The target is a lactoylglutathione lyase family protein: MAKNQVVHYEIPAEQPETLSKFYSDLFGWTFQKIPVPGLEFWLCNAAEANSPGINAAVIQRQNPQQPSMNYVGVESIDAIIEKATATGATVALPKMPVPGGRAIAVVIDPQGNLFGLMEEPTQ

The starting design is a 90-residue minibinder: SKQFSQAKQRKAAATQLEFFMKALEKSRKENGLTEDNAVVVTVKKSEFLAFFKEKHPDDEDVQEIGRRQLRALERLANAGQFWIHFFIKN

Predicted structure:
């Protein structure tokens, strides 16, 4: 059940494989390269353990100012977007299905910060 | 910045979703992919804006929301994202 907490984040990298190895050597994270044409990113698999940690991804940086981006796990993306846009947010990516039966959206808050939403499949 | 009515925001949200689902479907078909695959989608700014003008020719507010959505998408494309990546073209 989603609790409006951060459940995933993305780490921008100049060299994603090199940065993934840094984190693997440092923290023991396990990365899987995701096959996407024209884009390099690595998904951390180690956060599947029974722990309070958050899954991460290392993704190719598109520009030098690219920040990390967090995803908040929510019960309903539609409900959150409705409330967010009523109070000054802008939708960058509307609710979209993604692998594993999940959905995501991306929003810019009223002060210009990107944040993601993630909705788990219903049973 | 200007606040728009909820009705206009819902119209713009529906239009944005329709555009993106069509673009995603096209990209998956062209690359032999399913919704179980990560995918890259290229968005042409002129096509996005023309789609809003086509759907809402007399509603300047909805068209302006669309322009703001496109600028937000440009921010996202520069930031990267997990499963669906959009590249924006002029």
């Amino acid at each position: 059940m989603a609790k409006n907490q951060v459940v995933h984040y993305e780490i921008p990298a100049e060299q994603p494989e090199t940065l993934s190895k840094f984190y693997s050597d440092l923290f023991g994270w396990t990365f899987q390269k995701i096959p996407v044409p024209g884009l390099e990113f690595w998904l951390c698999n180690a956060a599947e353990a029974n722990s309070p940690g958050i899954n991460a991804a290392v993704i190719q940086r598109q520009n030098p100012q690219q920040p990390s981006m967090n995803y908040v796990g929510v019960e309903s993306i539609d409900a959150i977007i409705e409330k967010a846009t009523a109070t000054g947010a802008t939708v960058a990516l509307p609710k979209m299905p993604v692998p594993g039966g999940r959905a995501i959206a991306v929003v810019i808050d009223p002060q210009g910060n990107l944040f993601g939403l993630m909705e788990e499949p219903t049973q | 910045s200007k606040q728009f009515s909820q009705a206009k925001q819902r119209k713009a949200a529906a239009t944005q979703l329709e555009f993106f689902m069509k673009a995603l479907e096209k990209s998956r078909k062209e690359n032999g992919l399913t919704e179980d695959n990560a995918v890259v989608v290229t968005v042409k700014k002129s096509e996005f804006l023309a789609f809003f003008k086509e759907k809402h020719p007399d509603d300047e507010d909805v068209q302006e929301i669309g322009r703001r959505q496109l600028r937000a998408l440009e921010r996202l494309a520069n930031a990267g994202q997990f499963w669906i990546h959009f590249f924006i073209k002029n």

The site centres on a target strand and the adjoining stretch of chain, from Thr90 to Pro99. The binder's first helix lies against target Pro94 and Met96, its third helix covers target Ala92, Leu93 and Ile108, and the loop and strand that follow reach target Leu39 and Phe41. All structures and binding changes described here are computational predictions, not observations.

## Design 1: V40W

Q: Binder Val40, in the first strand, has no lasting contact with the target. What does V40W do?

A: By the model, the design is less likely to bind, and the start remains the running best. No reliable bound arrangement emerges, so contacts cannot explain the result. The bulky ring may disturb the binder's own packing.

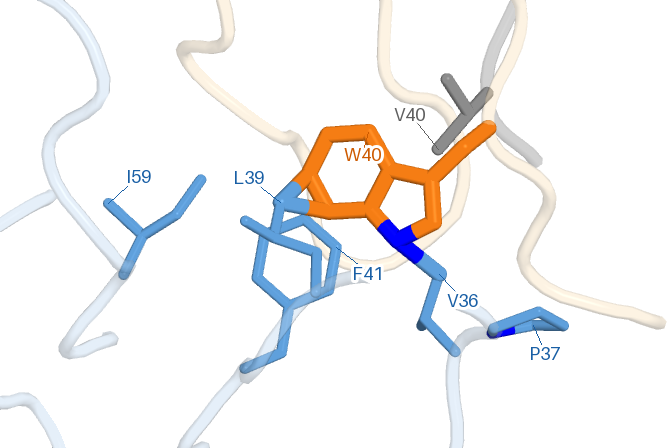
V40W near target Val36, Leu39 and Phe41, with the old side chain gray, the new one orange and target residues blue. Each close-up shows one of several predicted models, with close polar atoms joined by dashes; the description keeps to bonds found in a majority of the models.

## Design 2: Q3T

Q: How does Q3T fare in the binder's opening loop?

A: Predicted binding is about the same, and the swap is dropped. Gln3 only grazes target Ala86, Thr87 and Gly88, so threonine probably gives up little by losing touch. Elsewhere, binder Ala38 settles against target Val36.

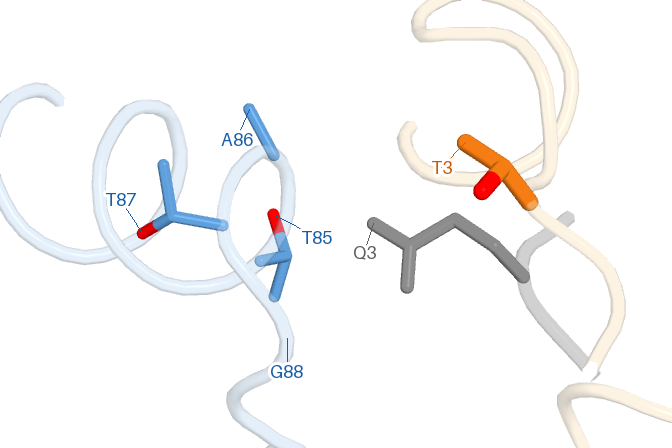
Q3T beside target Thr85, Ala86, Thr87 and Gly88.

## Design 3: F20L

Q: F20L replaces an aromatic ring in the binder's first helix with a smaller hydrophobic group. What follows?

A: The model finds it more likely to bind, making it the running best. Phe20 touches target Leu93, Pro94 and Met96, while leucine keeps only Pro94. Binder Gln9 also loses a hydrogen bond to target Thr85. These losses do not explain the gain; perhaps leucine fits with less crowding.

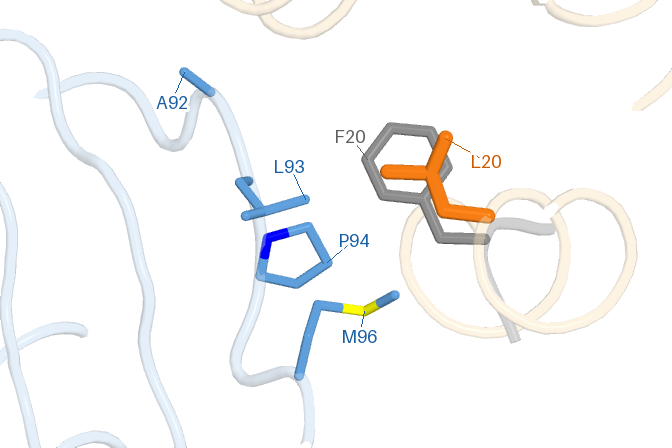
F20L with target Leu93, Pro94 and Met96.

## Design 4: N78K

Q: Does a positive charge in the binder's third helix, from N78K, matter?

A: The design is about as likely to bind in the model, so Asn78 stays. Its backbone hydrogen bond to target Asn63 gives way to glancing contacts, and binder Gln16 loses its bond to target Val91. New packing between binder Leu20 and target Met96 may compensate.

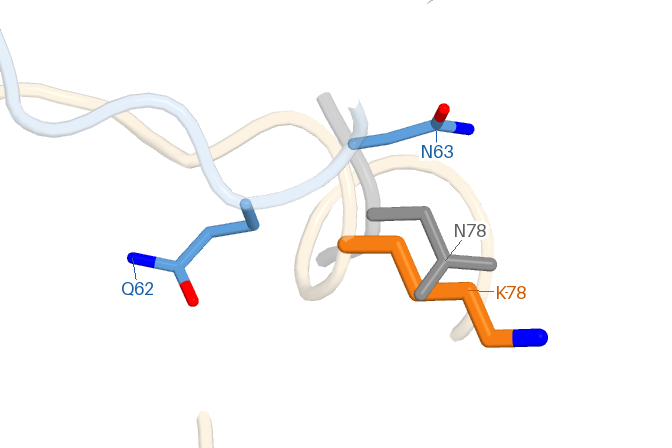
N78K beside target Gln62 and Asn63.

## Design 5: A38V

Q: What comes of enlarging a binder loop residue with A38V?

A: The prediction hardly moves, and Ala38 is kept. Alanine brushes target Val36 and Pro37, whereas valine rests against Val36. That small hydrophobic contact seems to add little.

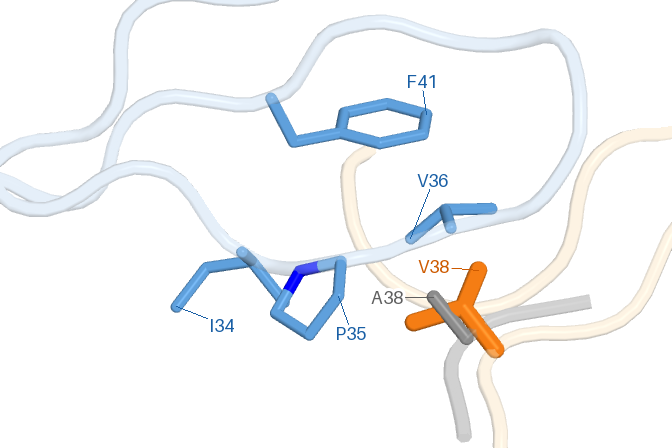
A38V near target Ile34, Val36 and Phe41.

## Design 6: N37R+L73V

Q: N37R+L73V alters a binder loop and the third helix together. How does the pair do?

A: It is far less likely to bind, by the model, and neither swap is kept. Beforehand, Asn37 only skims target Pro99, and Leu73 target Ala92. Afterwards the binder cannot be placed reliably, and the blame cannot be assigned to either swap.

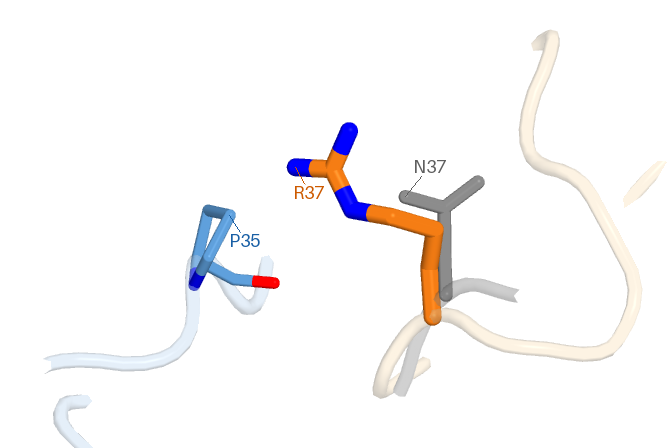
N37R laid onto the earlier design's pose, near target Pro35.

## Design 7: L17R

Q: What happens when L17R trades a hydrophobic side chain for a charged one in the binder's first helix?

A: The design is predicted to be far more likely to bind and becomes the running best. Leu17 meets only target Pro94. Arginine keeps that contact, lies along target Lys95 and hydrogen-bonds to its backbone. It probably suits this loop because its long stem can pack while its tip donates hydrogen bonds.

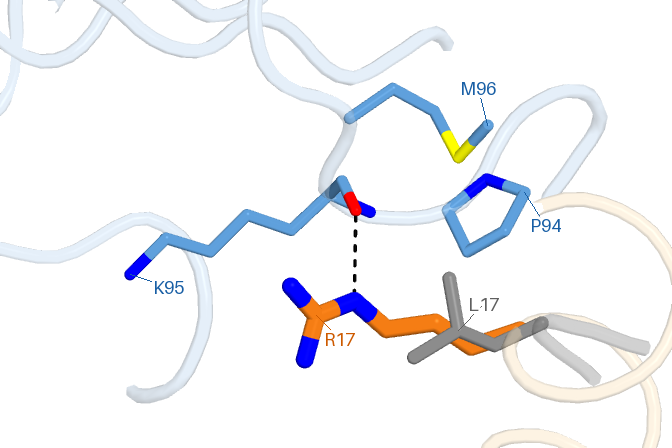
L17R with target Pro94, Lys95 and Met96.

## Design 8: W83I

Q: W83I shrinks a binder loop residue but keeps it hydrophobic. What is the effect?

A: Binding becomes less likely in the model, so Trp83 stays. Tryptophan rests on target Val98 and Pro99, while isoleucine holds no lasting contact, presumably for lack of reach. Binder Gln6, Ala79 and Ile84 lose contacts too.

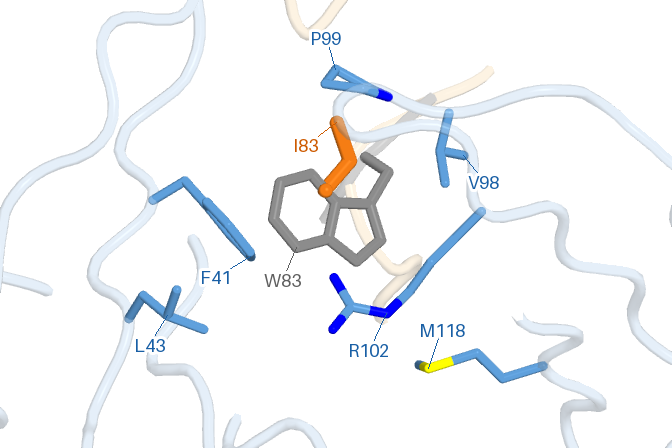
W83I among target Phe41, Val98, Pro99 and Met118.

## Design 9: R28M

Q: How does the binder's first helix take R28M, which removes a charge?

A: The model rates the design less likely to bind, and Arg28 remains. Arginine donates a hydrogen bond to the backbone of target Pro97, which methionine's side chain cannot do. Binder Gln6 also loses its bond to the backbone of target Glu82. A new salt bridge from binder Arg17 to target Asp78 apparently falls short of compensating.

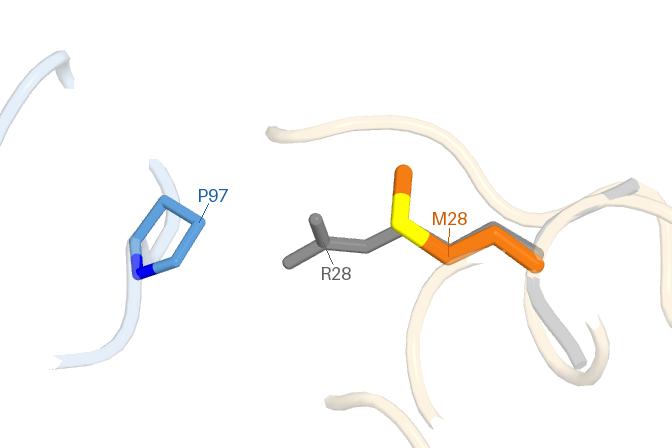
R28M beside target Pro97.

## Design 10: L20I

Q: L20I changes the shape of binder residue 20 without changing its size. Does that register?

A: It leaves the design less likely to bind, by the model, so leucine stays. In the running best, Leu20 touches target Pro94 and Met96, and isoleucine does likewise. However, binder Leu24 loses target Met96, and binder Ile84 loses target Val98. Branching nearer the backbone may unsettle the surrounding packing.

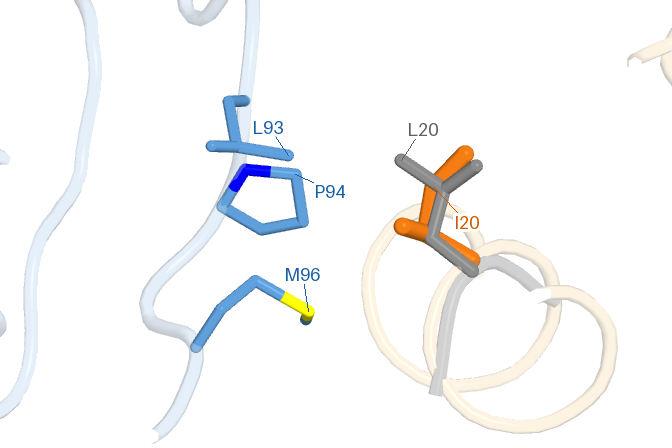
L20I with target Leu93, Pro94 and Met96.

## Design 11: F82G

Q: What if F82G removes a side chain from the loop after the binder's third helix?

A: The computed likelihood of binding is about unchanged, and the swap is set aside. Phe82 contacts target Phe41, Leu43 and Ala57, and its backbone bonds to target Glu10. Glycine merely grazes this patch, while binder Arg17 gains a salt bridge to target Asp78. The ring seems dispensable despite its contacts.

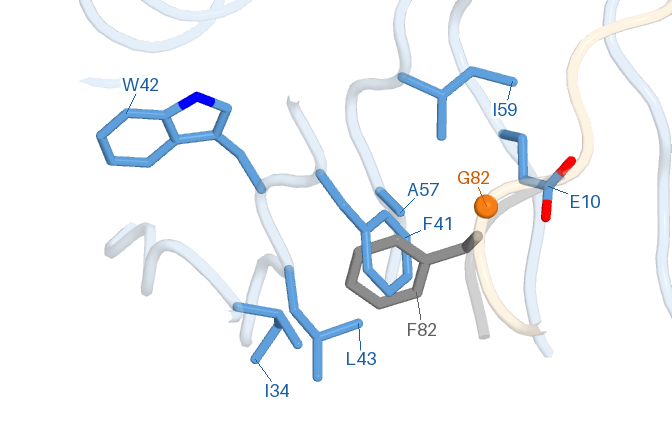
F82G near target Glu10, Phe41, Leu43 and Ala57.

## Design 12: L20W

Q: L20W puts a broad ring on the binder's first helix. How does it compare?

A: By the model it is far less likely to bind, and Leu20 is retained. Tryptophan keeps target Met96 but leaves Pro94. Binder Gln16, Leu24 and Arg75 lose contacts with target Val91, Met96 and Ile108, respectively, suggesting that the bulk shifts both helices.

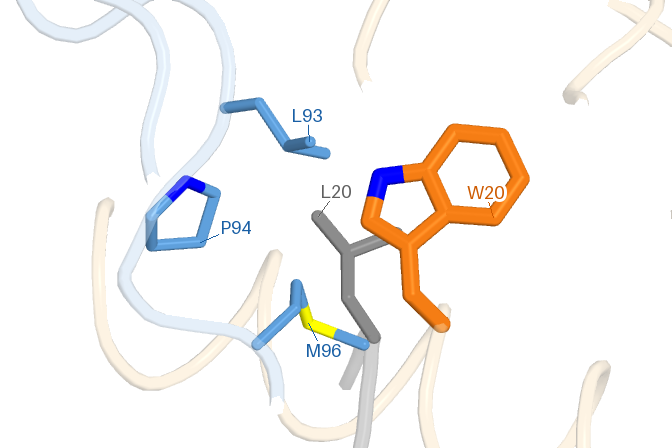
L20W with target Leu93, Pro94 and Met96.

## Design 13: R17Y+M21I

Q: What does R17Y+M21I do on successive turns of the binder's first helix?

A: The pair is predicted to be less likely to bind and is dropped. Tyr17 keeps target Pro94 but loses arginine's packing and hydrogen bond at target Lys95. Ile21, like methionine, touches target Met96 and Pro97, although binder Leu24 parts from Met96. Either swap could contribute.

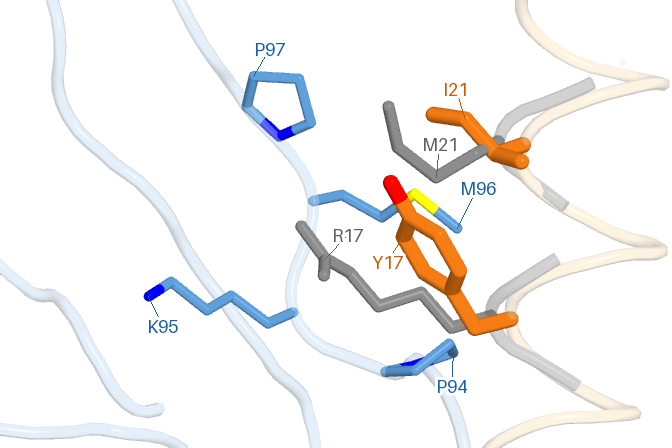
R17Y+M21I along target Pro94, Lys95, Met96 and Pro97.

## Design 14: R17E

Q: And if R17E reverses the charge at binder position 17?

A: The model makes binding less likely, so arginine stays. Glutamate retains target Pro94 but loses Lys95, despite their opposite charges. Its inability to donate a hydrogen bond to that backbone is a plausible cause. Binder Phe82 also loses its bond to target Glu10.

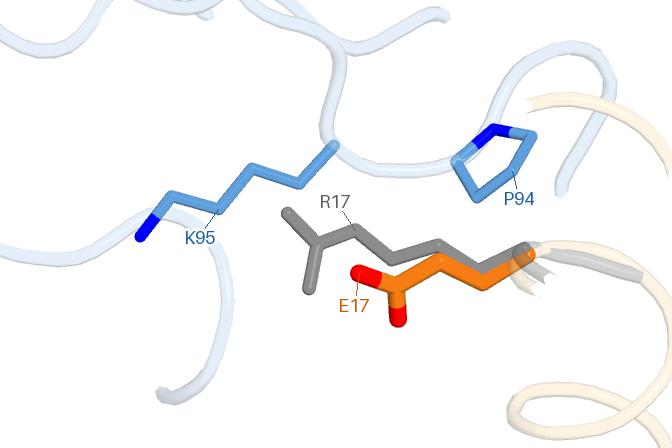
R17E beside target Pro94 and Lys95.

## Design 15: A13V+F82A

Q: A13V+F82A adds bulk to the binder's first helix and trims a loop residue. What is the net result?

A: This design is more likely to bind, by the model, and becomes the running best. Val13 reaches target Ile81, where alanine has no lasting contact, and binder Arg10 gains packing against target Glu82. Binder Ala82 keeps target Phe41 but gives up Leu43, Ala57 and the Glu10 bond. The new hydrophobic contact may help, but neither swap is tested alone.

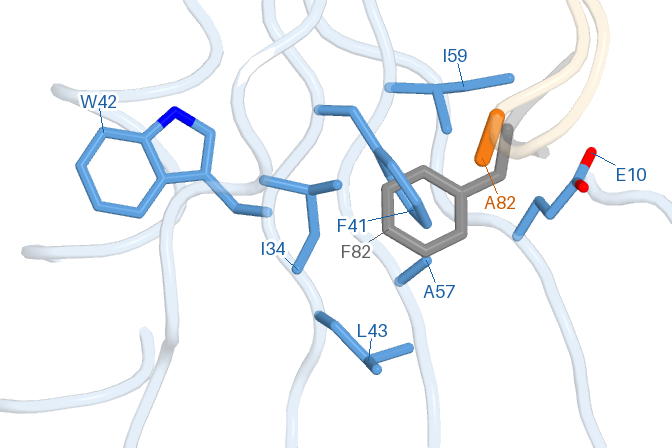
F82A near target Glu10, Phe41, Leu43 and Ala57.

## Design 16: Q9S

Q: Does shortening a polar side chain in the binder's first helix, with Q9S, make a difference?

A: The design is about equally likely to bind in the model, and Gln9 stays. Glutamine leans on target Thr85, which serine scarcely reaches, and binder Gln3 loses its bond to that residue's backbone. These contacts appear to matter little.

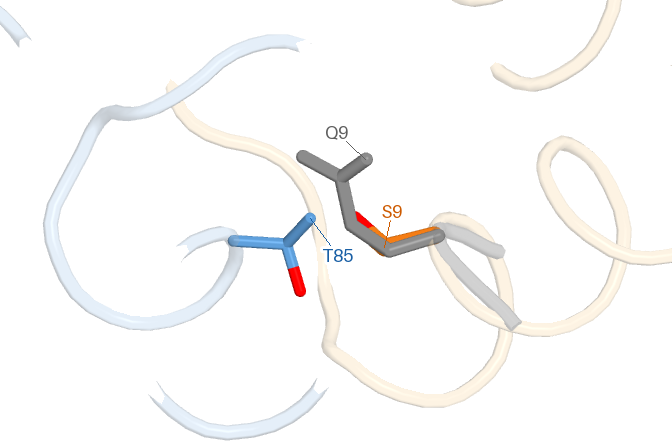
Q9S beside target Thr85.

## Design 17: A82G

Q: What does A82G do by removing a methyl group from the binder's loop?

A: Predicted binding holds roughly level, and Ala82 is kept. Its packing against target Phe41 fades to a light touch, again suggesting that this position needs little side chain.

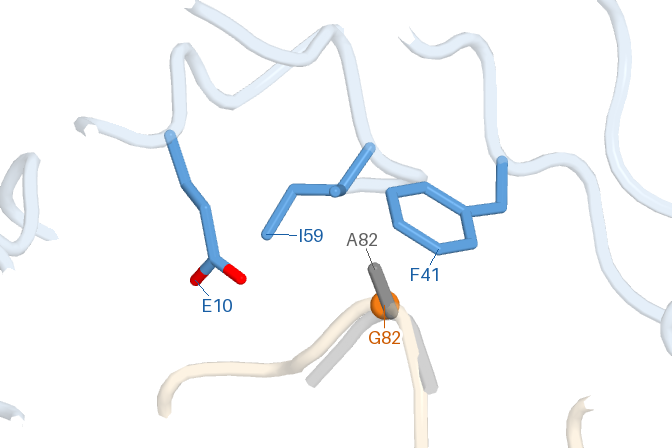
A82G near target Glu10, Phe41 and Ile59.

## Design 18: R68A

Q: R68A takes a long, charged side chain off the binder's third helix. What changes?

A: The model sees about the same chance of binding, so the running best stands. Arginine and alanine both just brush target Thr90, so there is probably little to lose.

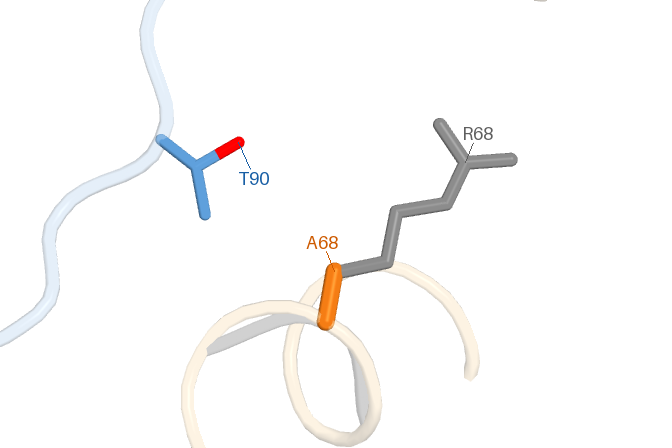
R68A beside target Thr90.

## Design 19: E35D

Q: How does E35D, a shorter acid in a binder loop, fare?

A: It is about as likely to bind, by the model, and is not carried forward. Both acids only skim target Val98 and Pro99, whose nonpolar side chains offer no charge partner.

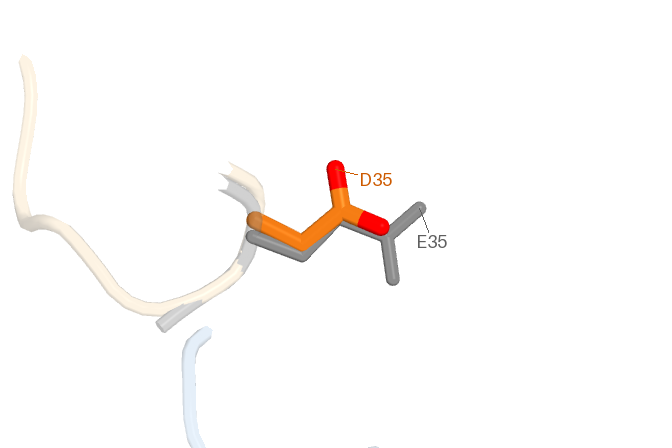
E35D, with no target residue close enough to be drawn.

## What the target wants

The best design overall carries A13V+L17R+F20L+F82A. By the model, it is far more likely to bind than the start, and its interface is predicted with confidence.

Its sequence is: SKQFSQAKQRKAVATQREFLMKALEKSRKENGLTEDNAVVVTVKKSEFLAFFKEKHPDDEDVQEIGRRQLRALERLANAGQAWIHFFIKN

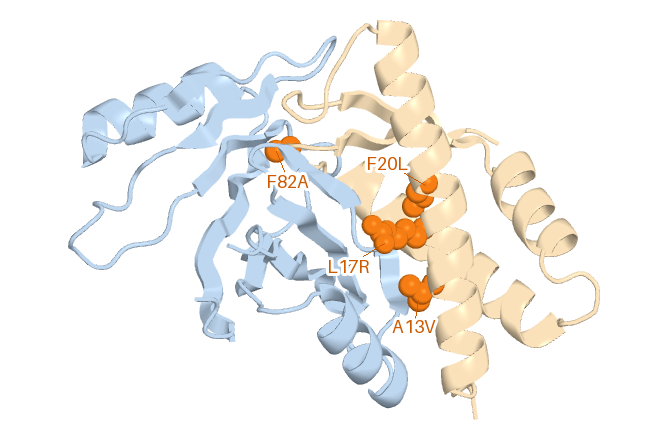
The whole final complex, with the target pale blue, the binder pale orange and side chains that differ from the start as orange spheres.

The predictions favor a binder that combines hydrophobic packing along target Pro94 to Pro99 with hydrogen bonds to that stretch's backbone. On the binder, arginines at 17 and 28 supply those bonds, leucine fits best at 20, and tryptophan provides reach at 83. Valine at 13, against target Ile81, is favored together with alanine at binder position 82. Binder Ala72, Arg75 and Leu76 cover the neighbouring target strands, though no swap tests them.

The swaps tried singly at binder positions 3, 9, 35, 38, 68, 78 and 82 make little predicted difference. The predictions argue against aromatic rings or isoleucine at 20, giving up the arginine at 17 or 28, and shrinking Trp83. They also disfavor V40W and N37R+L73V, a reminder that residues with little target contact are not always free to change.